A histidine flanked by acidic residues marks this site on a bacterial DUF1858 domain-containing protein, with a patch of cysteines and aliphatic side chains close by. The binder is an antibody Fv. All structures and effects on binding described here are computed by a model, not measured.

Target sequence: MKIQKEMILLDIVEKYPETEDVFHMYDEVAGVCILCSNLFDSLEVVANKYDLDLEKFLQQLNRAIKK

Starting Fv: VH: EVQLVESGGGLVQPGGSLRLSCAASGFDLSDNYMNWVRQAPGKGLEWVGEIYSYAAGSTTHYAESVKGRFTISRDDSKNSLYLQMNSLKTEDTAVYYCARKDFRLRYKSDEDYYKDPWGQGTTVTVSS VL: DIVMTQTPLSLSVTPGQPASISCKSSQSLVYIRGRNLLNWVLQKPGQSPQRLIYEASNRDSGVPDRFSGSGSGTDFTLKISRVEAEDVGVYYCMQSLMRLTFGQGTKLEIK

Predicted structure:
Amino acid sequence: MKIQKEMILLDIVEKYPETEDVFHMYDEVAGVCILCSNLFDSLEVVANKYDLDLEKFLQQLNRAIKK
Amino acid sequence: EVQLVESGGGLVQPGGSLRLSCAASGFDLSDNYMNWVRQAPGKGLEWVGEIYSYAAGSTTHYAESVKGRFTISRDDSKNSLYLQMNSLKTEDTAVYYCARKDFRLRYKSDEDYYKDPWGQGTTVTVSS
Amino acid sequence: DIVMTQTPLSLSVTPGQPASISCKSSQSLVYIRGRNLLNWVLQKPGQSPQRLIYEASNRDSGVPDRFSGSGSGTDFTLKISRVEAEDVGVYYCMQSLMRLTFGQGTKLEIK
Repeated sequence: MKIQKEMILLDIVEKYPETEDVFHMYDEVAGVCILCSNLFDSLEVVANKYDLDLEKFLQQLNRAIKK
Repeated sequence: EVQLVESGGGLVQPGGSLRLSCAASGFDLSDNYMNWVRQAPGKGLEWVGEIYSYAAGSTTHYAESVKGRFTISRDDSKNSLYLQMNSLKTEDTAVYYCARKDFRLRYKSDEDYYKDPWGQGTTVTVSS
Repeated sequence: DIVMTQTPLSLSVTPGQPASISCKSSQSLVYIRGRNLLNWVLQKPGQSPQRLIYEASNRDSGVPDRFSGSGSGTDFTLKISRVEAEDVGVYYCMQSLMRLTFGQGTKLEIK
């Protein structure tokens, strides 16, 4: 997996623009714009903060990126 | 050329059903968050619902006023968006538009010429 | 949902005079890289809506330079430097940061 739980949201979306859609998908669950509020947080921190399934989150992010 | 064309509107009695279509050209619907927006006679614009891109799992979300009665779907092979409307009420009378959501960082630098399209709309009249 | 509030709701302008429309959002619309996900849309009489301004201040292709958008965060303004007869219609602000929401619209008329 290219995207890892320790990676910072800003670094992910700038390197892999396709992931933007996945982050916005979780905005409904979180009730906020995650990229707006947590841009400098790691995926692990965000998943814990909003009680998200980290493994599913990682899987969806990595599935969204393609060679 | 980027284009959205809505169709399927008409006159229907309360409690009836109708299926609207939105045909897209010039871009792939599955790469975008797509929305249905409506406008009742003499009123402003109202969000009806949204289908997420394929990358975001193609999940759907609805305005409370239509939840349970309306269903959004997408046929990627035809590049078409649909709105299935059941249990129609007189309050659903409106012109219905499909629209692409513009929130993406990823196309900002290369797509500033890209006009976000609004179709001509399709009219739904719910009347006895 | 993000509430969008437009003022005024109606505006009557002498041709050649300026016009200004305010839009306020209940939450900040600032996105990544300082981009404000605020659009201005015009619906001319008998027509479908058409986007004029995206990301608060960028004109769409073919939009005259007498239209300008400004603002950031929660406060946004659309200005028309010299109103022409073809500018008649209803102007809406809308945001795309979360679920789409729209201002109530501002009807622009010629005196």

Binder residues carry H: for the heavy chain or L: for the light chain, and target residues have no prefix. Numbering is sequential along each chain and follows no antibody scheme.

In the starting complex the histidine, H24, lies against H:Y33, H:F103 and L:Y31. Among the acids, D21 forms salt bridges with H:R104 and H:R106, E14 with L:R33, and E28 with L:R99. The light chain covers the nonpolar patch of V32, C33, L35, C36 and L39. Each mutant is compared with the parent sequence, meaning the best design so far, and its replacements are carried forward only if it improves on that parent.

Mutant 1 is L:M98S, in CDR-L3, where the methionine rests against D27, V32 and C33. The replacement is predicted to be harmful. Serine holds no steady contact, and neighbouring L:L97 loses C36. A small polar side chain is probably too short to cover this surface.

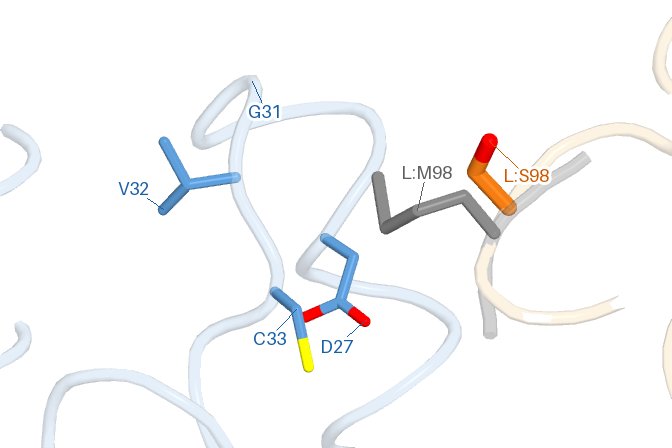
L:M98S beside target D27, G31, V32 and C33, with the old side chain in gray, the new one in orange and target residues in blue. Here and below, any dashes link polar atoms that lie close in one sampled model; the discussion ignores those that don't recur across predictions.

Mutant 2, H:G57K, puts a lysine on a CDR-H2 glycine that has no steady target contact. Predicted binding is weaker. The lysine reaches M25 but brings its positive charge close to R63, and repulsion likely outweighs the added packing. H:Y33 also loses its hydrogen bond to the M25 backbone.

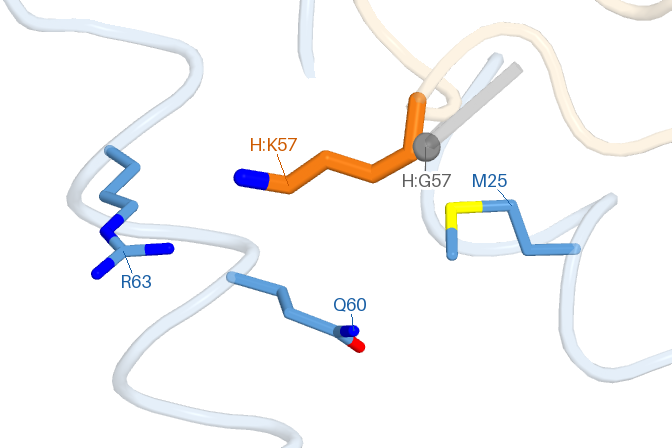
H:G57K with target M25, Q60 and R63.

Mutant 3, H:G57E, gives the same unengaged glycine an acidic side chain. This is predicted to be helpful, and the mutant becomes the parent sequence. Glutamate lies against M25 and Q60, hydrogen-bonds to Q60 and forms a salt bridge with R63. Since lysine also reaches M25, the gain seems to come from matching the charged and polar groups beside it.

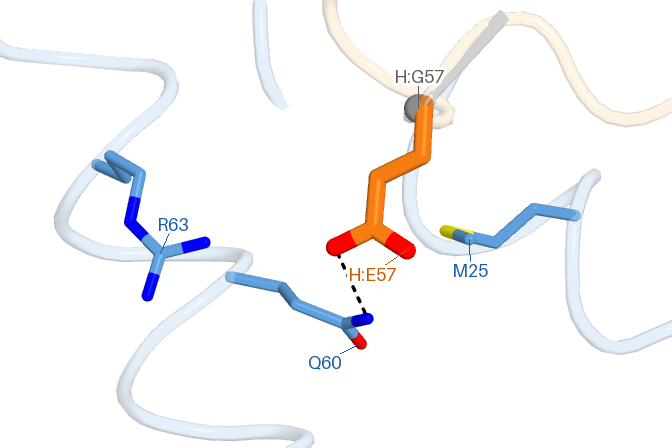
H:G57E with target M25, Q60 and R63.

Mutant 4, L:M98H, exchanges the methionine lying across D27, V32 and C33 for histidine. By the model, it is less likely to bind. The ring keeps V32 and C33 but loses D27, and H:E50 now sits near the like-charged E28. Together with the serine result, this suggests that methionine's length and flexibility suit the spot.

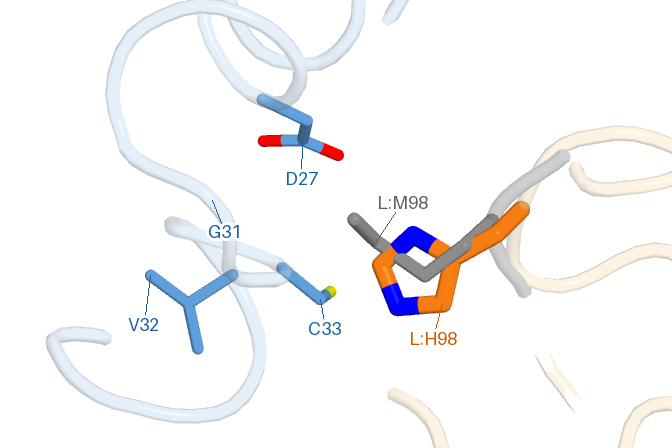
L:M98H beside target D27, G31, V32 and C33.

Mutant 5 combines H:E57D, H:R104K, L:V30L and L:Y31F. In the parent sequence, H:E57 engages M25, Q60 and R63, and H:R104 in CDR-H3 pairs with D21. In CDR-L1, L:V30 grazes C36, while L:Y31 hydrogen-bonds to E20 and H24 and lies against H24, C33, L35 and C36. The set is predicted to be damaging. Both salt bridges survive and L:L30 still only grazes C36, but the shorter aspartate loses packing against Q60, and phenylalanine loses L35 and both hydrogen bonds. The missing hydroxyl is a plausible cause, though it is not isolated here.

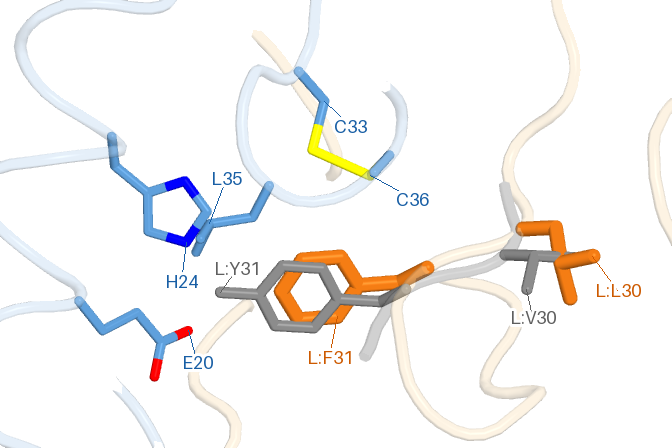
L:Y31F and L:V30L with target E20, H24, C33, L35 and C36.

Mutant 6, H:E57A, trims the glutamate that meets M25, Q60 and R63. Predicted binding is weaker. Alanine only brushes M25, and the hydrogen bond and salt bridge are gone. The glutamate's benefit therefore appears to depend on its reach and charge, beyond merely replacing a flexible glycine.

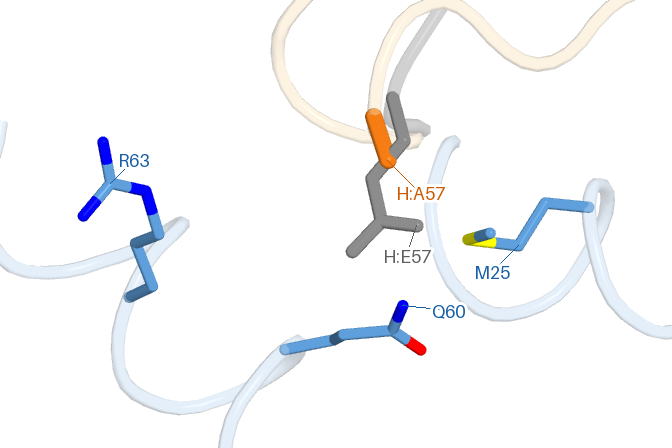
H:E57A with target M25, Q60 and R63.

Mutant 7 carries H:D31R, H:Y107E, L:Y31F and L:R99H. Beforehand, H:D31 in CDR-H1 grazes D21, H:Y107 in CDR-H3 has no steady partner, L:Y31 links E20 and H24 to the nonpolar patch, and L:R99 in CDR-L3 pairs with E28. The combination is predicted to be very harmful. Neither new heavy-chain residue holds the target, phenylalanine keeps only C33 and C36, and histidine trades the E28 salt bridge for hydrogen bonds and packing. H:Y33 loses its bonds to the target backbone, and L:R33 its bridge to E14. The cost may be spread over several of these polar losses.

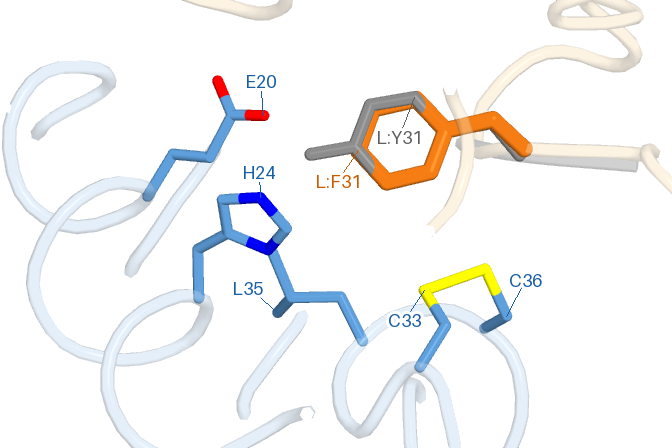
L:Y31F with target E20, H24, C33, L35 and C36.

Mutant 8 is H:R106Y, at a CDR-H3 arginine that in the current parent sequence only leans on P17. The replacement is predicted to be advantageous and is carried forward. Tyrosine spreads over V13, E14, P17 and E20, and the backbones of both H:Y106 and H:Y107 hydrogen-bond to E20. A broad ring probably fits this helical face better and settles the loop against it.

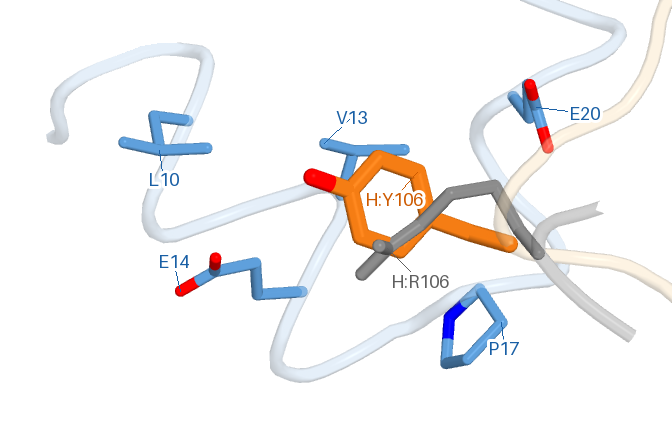
H:R106Y against target L10, V13, E14, P17 and E20.

Mutant 9, L:I32Y, places a ring where a CDR-L1 isoleucine touches L35 and L39. Predicted binding is much weaker. The tyrosine keeps L39 but leaves L35 for V13, while H:Y106 loses V13, H:R104 loses packing against E20, and H:E57 against Q60. The larger side chain may compete with CDR-H3 for space and disturb the wider fit.

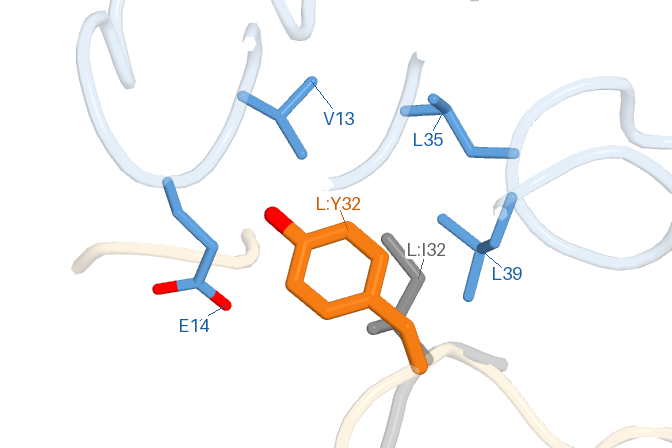
L:I32Y with target V13, E14, L35 and L39.

Mutant 10 brings together H:Y106A, H:Y107F, L:I32Y and L:R33Y. In the parent sequence, H:Y106 covers V13, E14, P17 and E20, H:Y107 touches P17 and E18, and both bond to E20 through their backbones. L:I32 meets L35 and L39, and L:R33 pairs with E14. The model finds this mutant far less likely to bind. Alanine scarcely reaches E20, and phenylalanine keeps only P17. L:Y32 retains both leucines and bonds to E20, while L:Y33 touches L10 and swaps the E14 salt bridge for a hydrogen bond. These light-chain contacts apparently cannot make up for the diminished hold of CDR-H3.

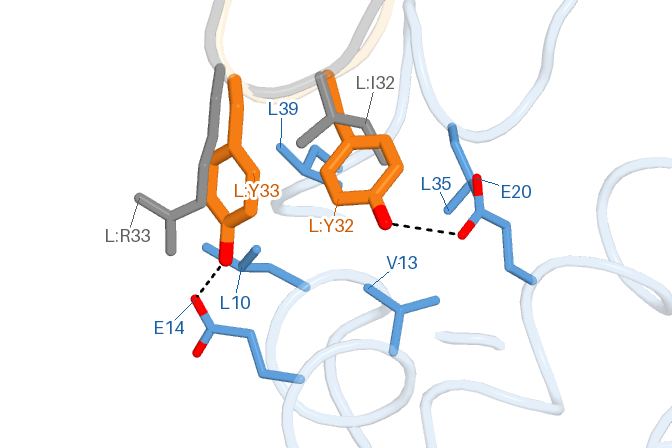
L:I32Y and L:R33Y with target L10, V13, E14, E20, L35 and L39.

Mutant 11, L:Y31D, replaces the tyrosine that bonds to E20 and H24 and covers C33, L35 and C36. It is predicted to be harmful. Aspartate retains only C36, and H:Y106 shifts from E14 and P17 toward L39. A short acid likely cannot span this surface, and its charge is a poor match for nearby E20.

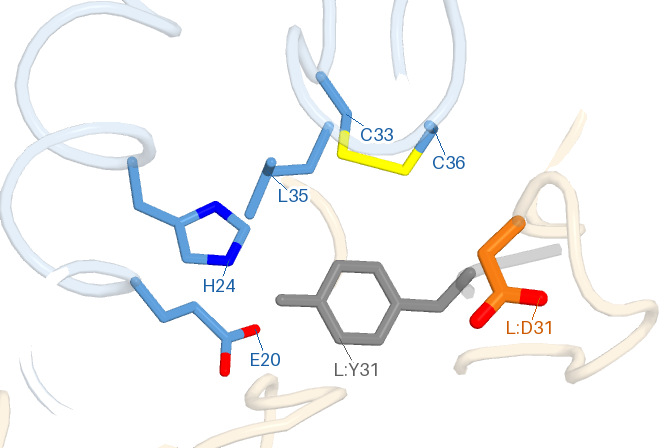
L:Y31D with target E20, H24, C33, L35 and C36.

Mutant 12 is H:L105I, at a CDR-H3 leucine whose backbone hydrogen-bonds to E20. It is predicted to be tolerated, with binding about unchanged, so the parent sequence stays. Isoleucine keeps the bond, although some contacts elsewhere drop out, including the bridge from L:R33 to E14. A main-chain interaction presumably cares little which isomer is present.

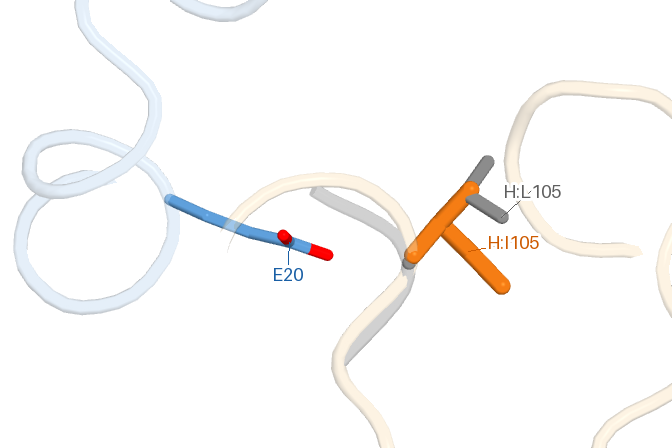
H:L105I beside target E20.

Mutant 13 consists of H:E57G, H:F103Y, H:L105I and L:I32Y. Of the old residues, H:E57 engages M25, Q60 and R63, H:F103 in CDR-H3 touches H24, H:L105 bonds to E20, and L:I32 meets L35 and L39. Together the replacements are predicted to be severely damaging. Glycine gives up all the glutamate's contacts, and H:Y107 loses its bond to E20. H:I105 keeps its own, and the new tyrosines add hydrogen bonds, H:Y103 to D21 and L:Y32 to E20. The earlier single replacements point to H:E57G and L:I32Y as likely causes, leaving the effect of H:F103Y unknown.

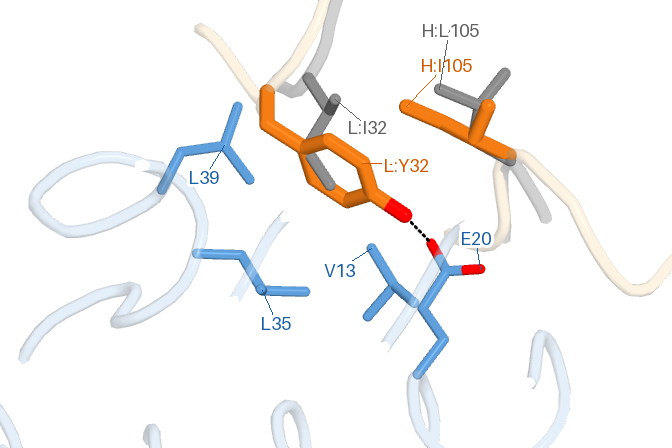
L:I32Y and H:L105I with target V13, E20, L35 and L39.

Mutant 14 combines H:Y52K, H:A55L, H:L105I and L:R99K. In CDR-H2, H:Y52 rests on M25 and H:A55 brushes D21 and V22. H:L105 bonds to E20, and L:R99 pairs with E28. Predicted binding is stronger, and all four replacements enter the parent sequence. H:K52 bonds to the H24 backbone and takes over the salt bridge with E28, as L:K99 has no steady contact. H:L55 reaches E18 and A64, and H:I105 keeps the backbone bond. At E14, a hydrogen bond from H:Y106 appears and the L:R33 bridge is lost. The new CDR-H2 contacts are a plausible source of the gain, but no single replacement can be credited.

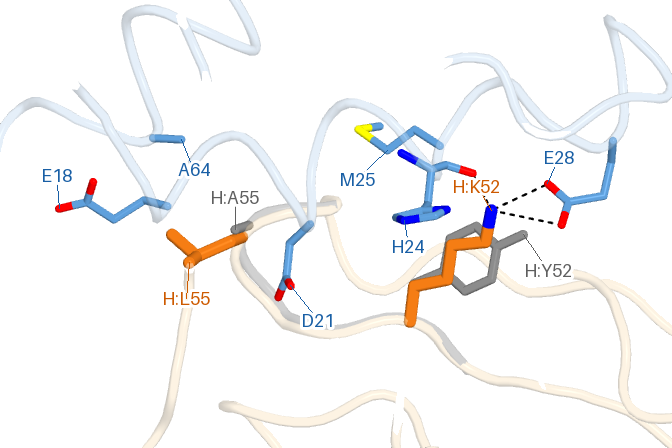
H:Y52K and H:A55L with target E18, D21, H24, M25, E28 and A64.

Mutant 15 carries H:S53G, H:I105E, H:Y106I and L:V30S. Beforehand, H:S53 in CDR-H2 hydrogen-bonds to D21, the backbones of H:I105 and H:Y106 bond to E20, the H:Y106 ring covers V13, E14 and P17, and L:V30 grazes C36. This mutant is far less likely to bind, by the model. Both backbone bonds persist and L:S30 still grazes C36, but glycine loses D21 and H:I106 reproduces none of the ring's packing. H:E105 also lays an acid against E20. Any of these changes may contribute.

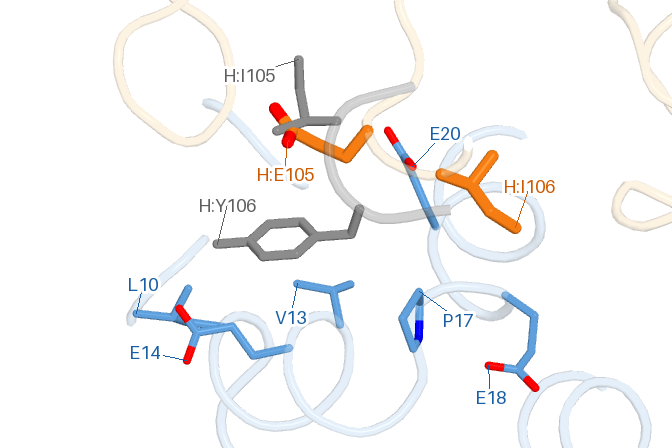
H:Y106I and H:I105E with target L10, V13, E14, P17, E18 and E20.

Mutant 16, H:D112N, neutralises a CDR-H3 aspartate that has no lasting contact with the target. It is predicted to be harmless but brings no clear gain and is not kept. Asparagine finds no partner either, so this charge is probably too far from the acidic site to matter.

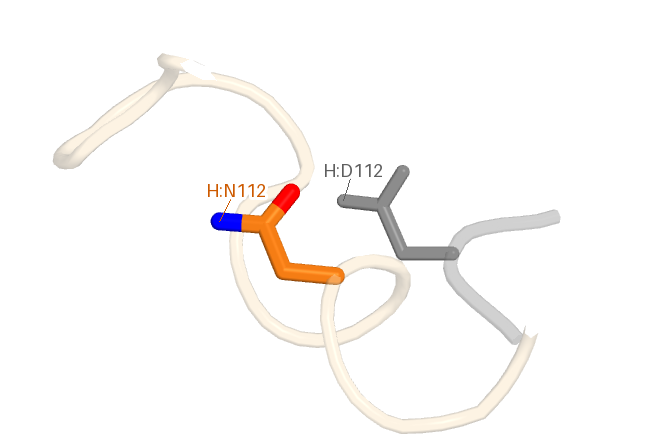
H:D112N, with the old binder laid onto the new pose and no target residue close enough to draw.

Mutant 17 groups H:L55I, H:S58G, H:Y107K and L:Y31D. In the parent sequence, H:L55 touches E18 and A64, H:S58 in CDR-H2 has no steady contact, H:Y107 covers P17 and E18 and bonds to E20, and L:Y31 links E20 and H24 to the nonpolar patch. Predicted binding is much weaker. H:I55 exchanges A64 for D21, H:G58 and H:K107 hold nothing, and L:D31 only skims C36. L:Y31D is already unfavourable alone, and losing the second tyrosine may deepen the cost.

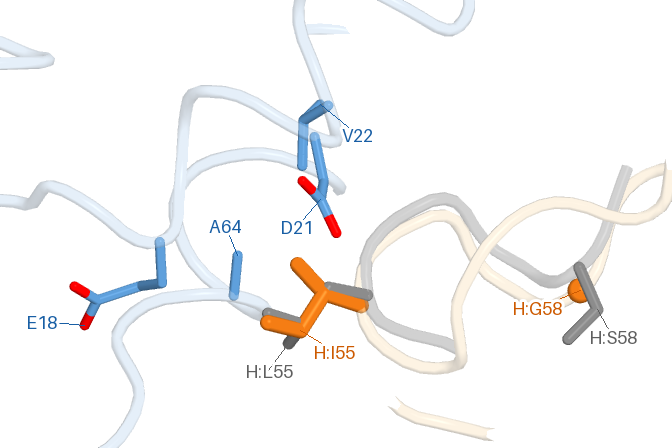
H:L55I and H:S58G with target E18, D21, V22 and A64.

Mutant 18, L:Y31M, puts a flexible nonpolar chain in place of the tyrosine that engages E20, H24, C33, L35 and C36. The replacement is predicted to be very damaging. Methionine keeps only C36, and the hydrogen bonds from H:K52 to H24 and from H:Y106 to E14 also disappear. Hydrophobicity alone seems insufficient at a position where tyrosine supplies both a flat ring and a hydroxyl.

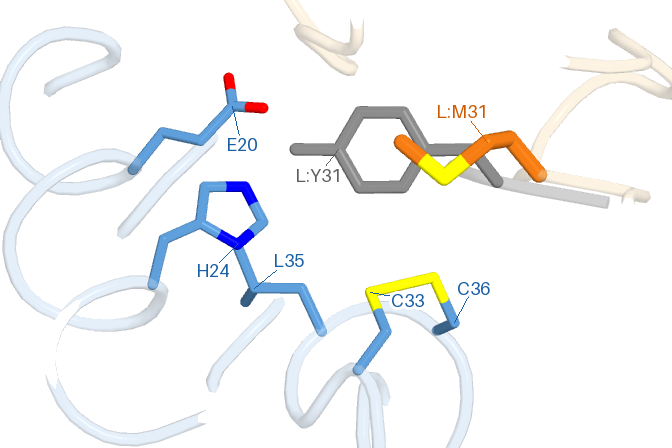
L:Y31M with target E20, H24, C33, L35 and C36.

The best design overall is mutant 14, which differs from the start by H:Y52K, H:A55L, H:G57E, H:L105I, H:R106Y and L:R99K. Its predicted binding is much stronger than that of the starting Fv, and its interface is modelled with confidence.

Final Fv: VH: EVQLVESGGGLVQPGGSLRLSCAASGFDLSDNYMNWVRQAPGKGLEWVGEIKSYLAESTTHYAESVKGRFTISRDDSKNSLYLQMNSLKTEDTAVYYCARKDFRIYYKSDEDYYKDPWGQGTTVTVSS VL: DIVMTQTPLSLSVTPGQPASISCKSSQSLVYIRGRNLLNWVLQKPGQSPQRLIYEASNRDSGVPDRFSGSGSGTDFTLKISRVEAEDVGVYYCMQSLMKLTFGQGTKLEIK

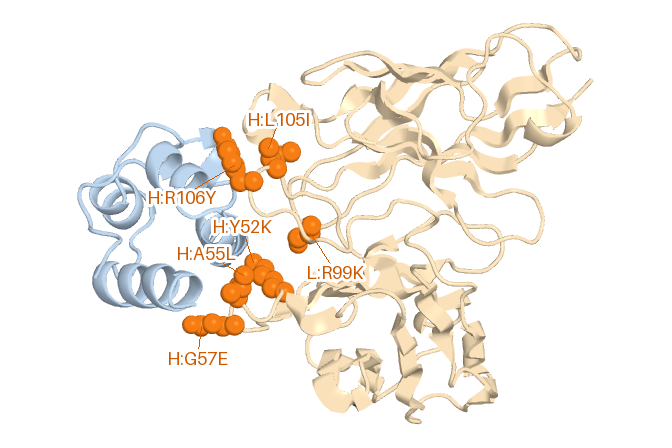
The whole final complex, with the target in pale blue, the binder in pale orange and the side chains that differ from the start as orange spheres.

Against this target, the predictions favour tyrosines that combine packing with hydrogen bonds. L:Y31 ties E20 and H24 to the cysteine-bearing patch. Aspartate and methionine each fare worse there, as do both combinations containing phenylalanine. H:Y106 covers V13, E14 and P17, with H:Y107 beside it on P17 and E18. The backbone from H:I105 to H:Y107 holds E20, and leucine and isoleucine serve about equally at H:105.

The favoured charges are local. Although the site is largely acidic, H:57 faces R63 and does best with glutamate among the residues tried. The preferred design meets D21 with H:R104, supported by H:S53 and H:Y33. It also meets E28 with H:K52 and reaches E18 and A64 with H:L55, two choices supported only as part of a group. On the nonpolar patch, the model prefers methionine at L:98 and compact isoleucine at L:32.

The predictions argue against a positive or very small residue at H:57, serine or histidine at L:98, tyrosine at L:32, and giving up the tyrosines at L:31 and H:106. They also caution against judging a mutant by its new hydrogen bonds alone, since these can come with losses elsewhere in the interface.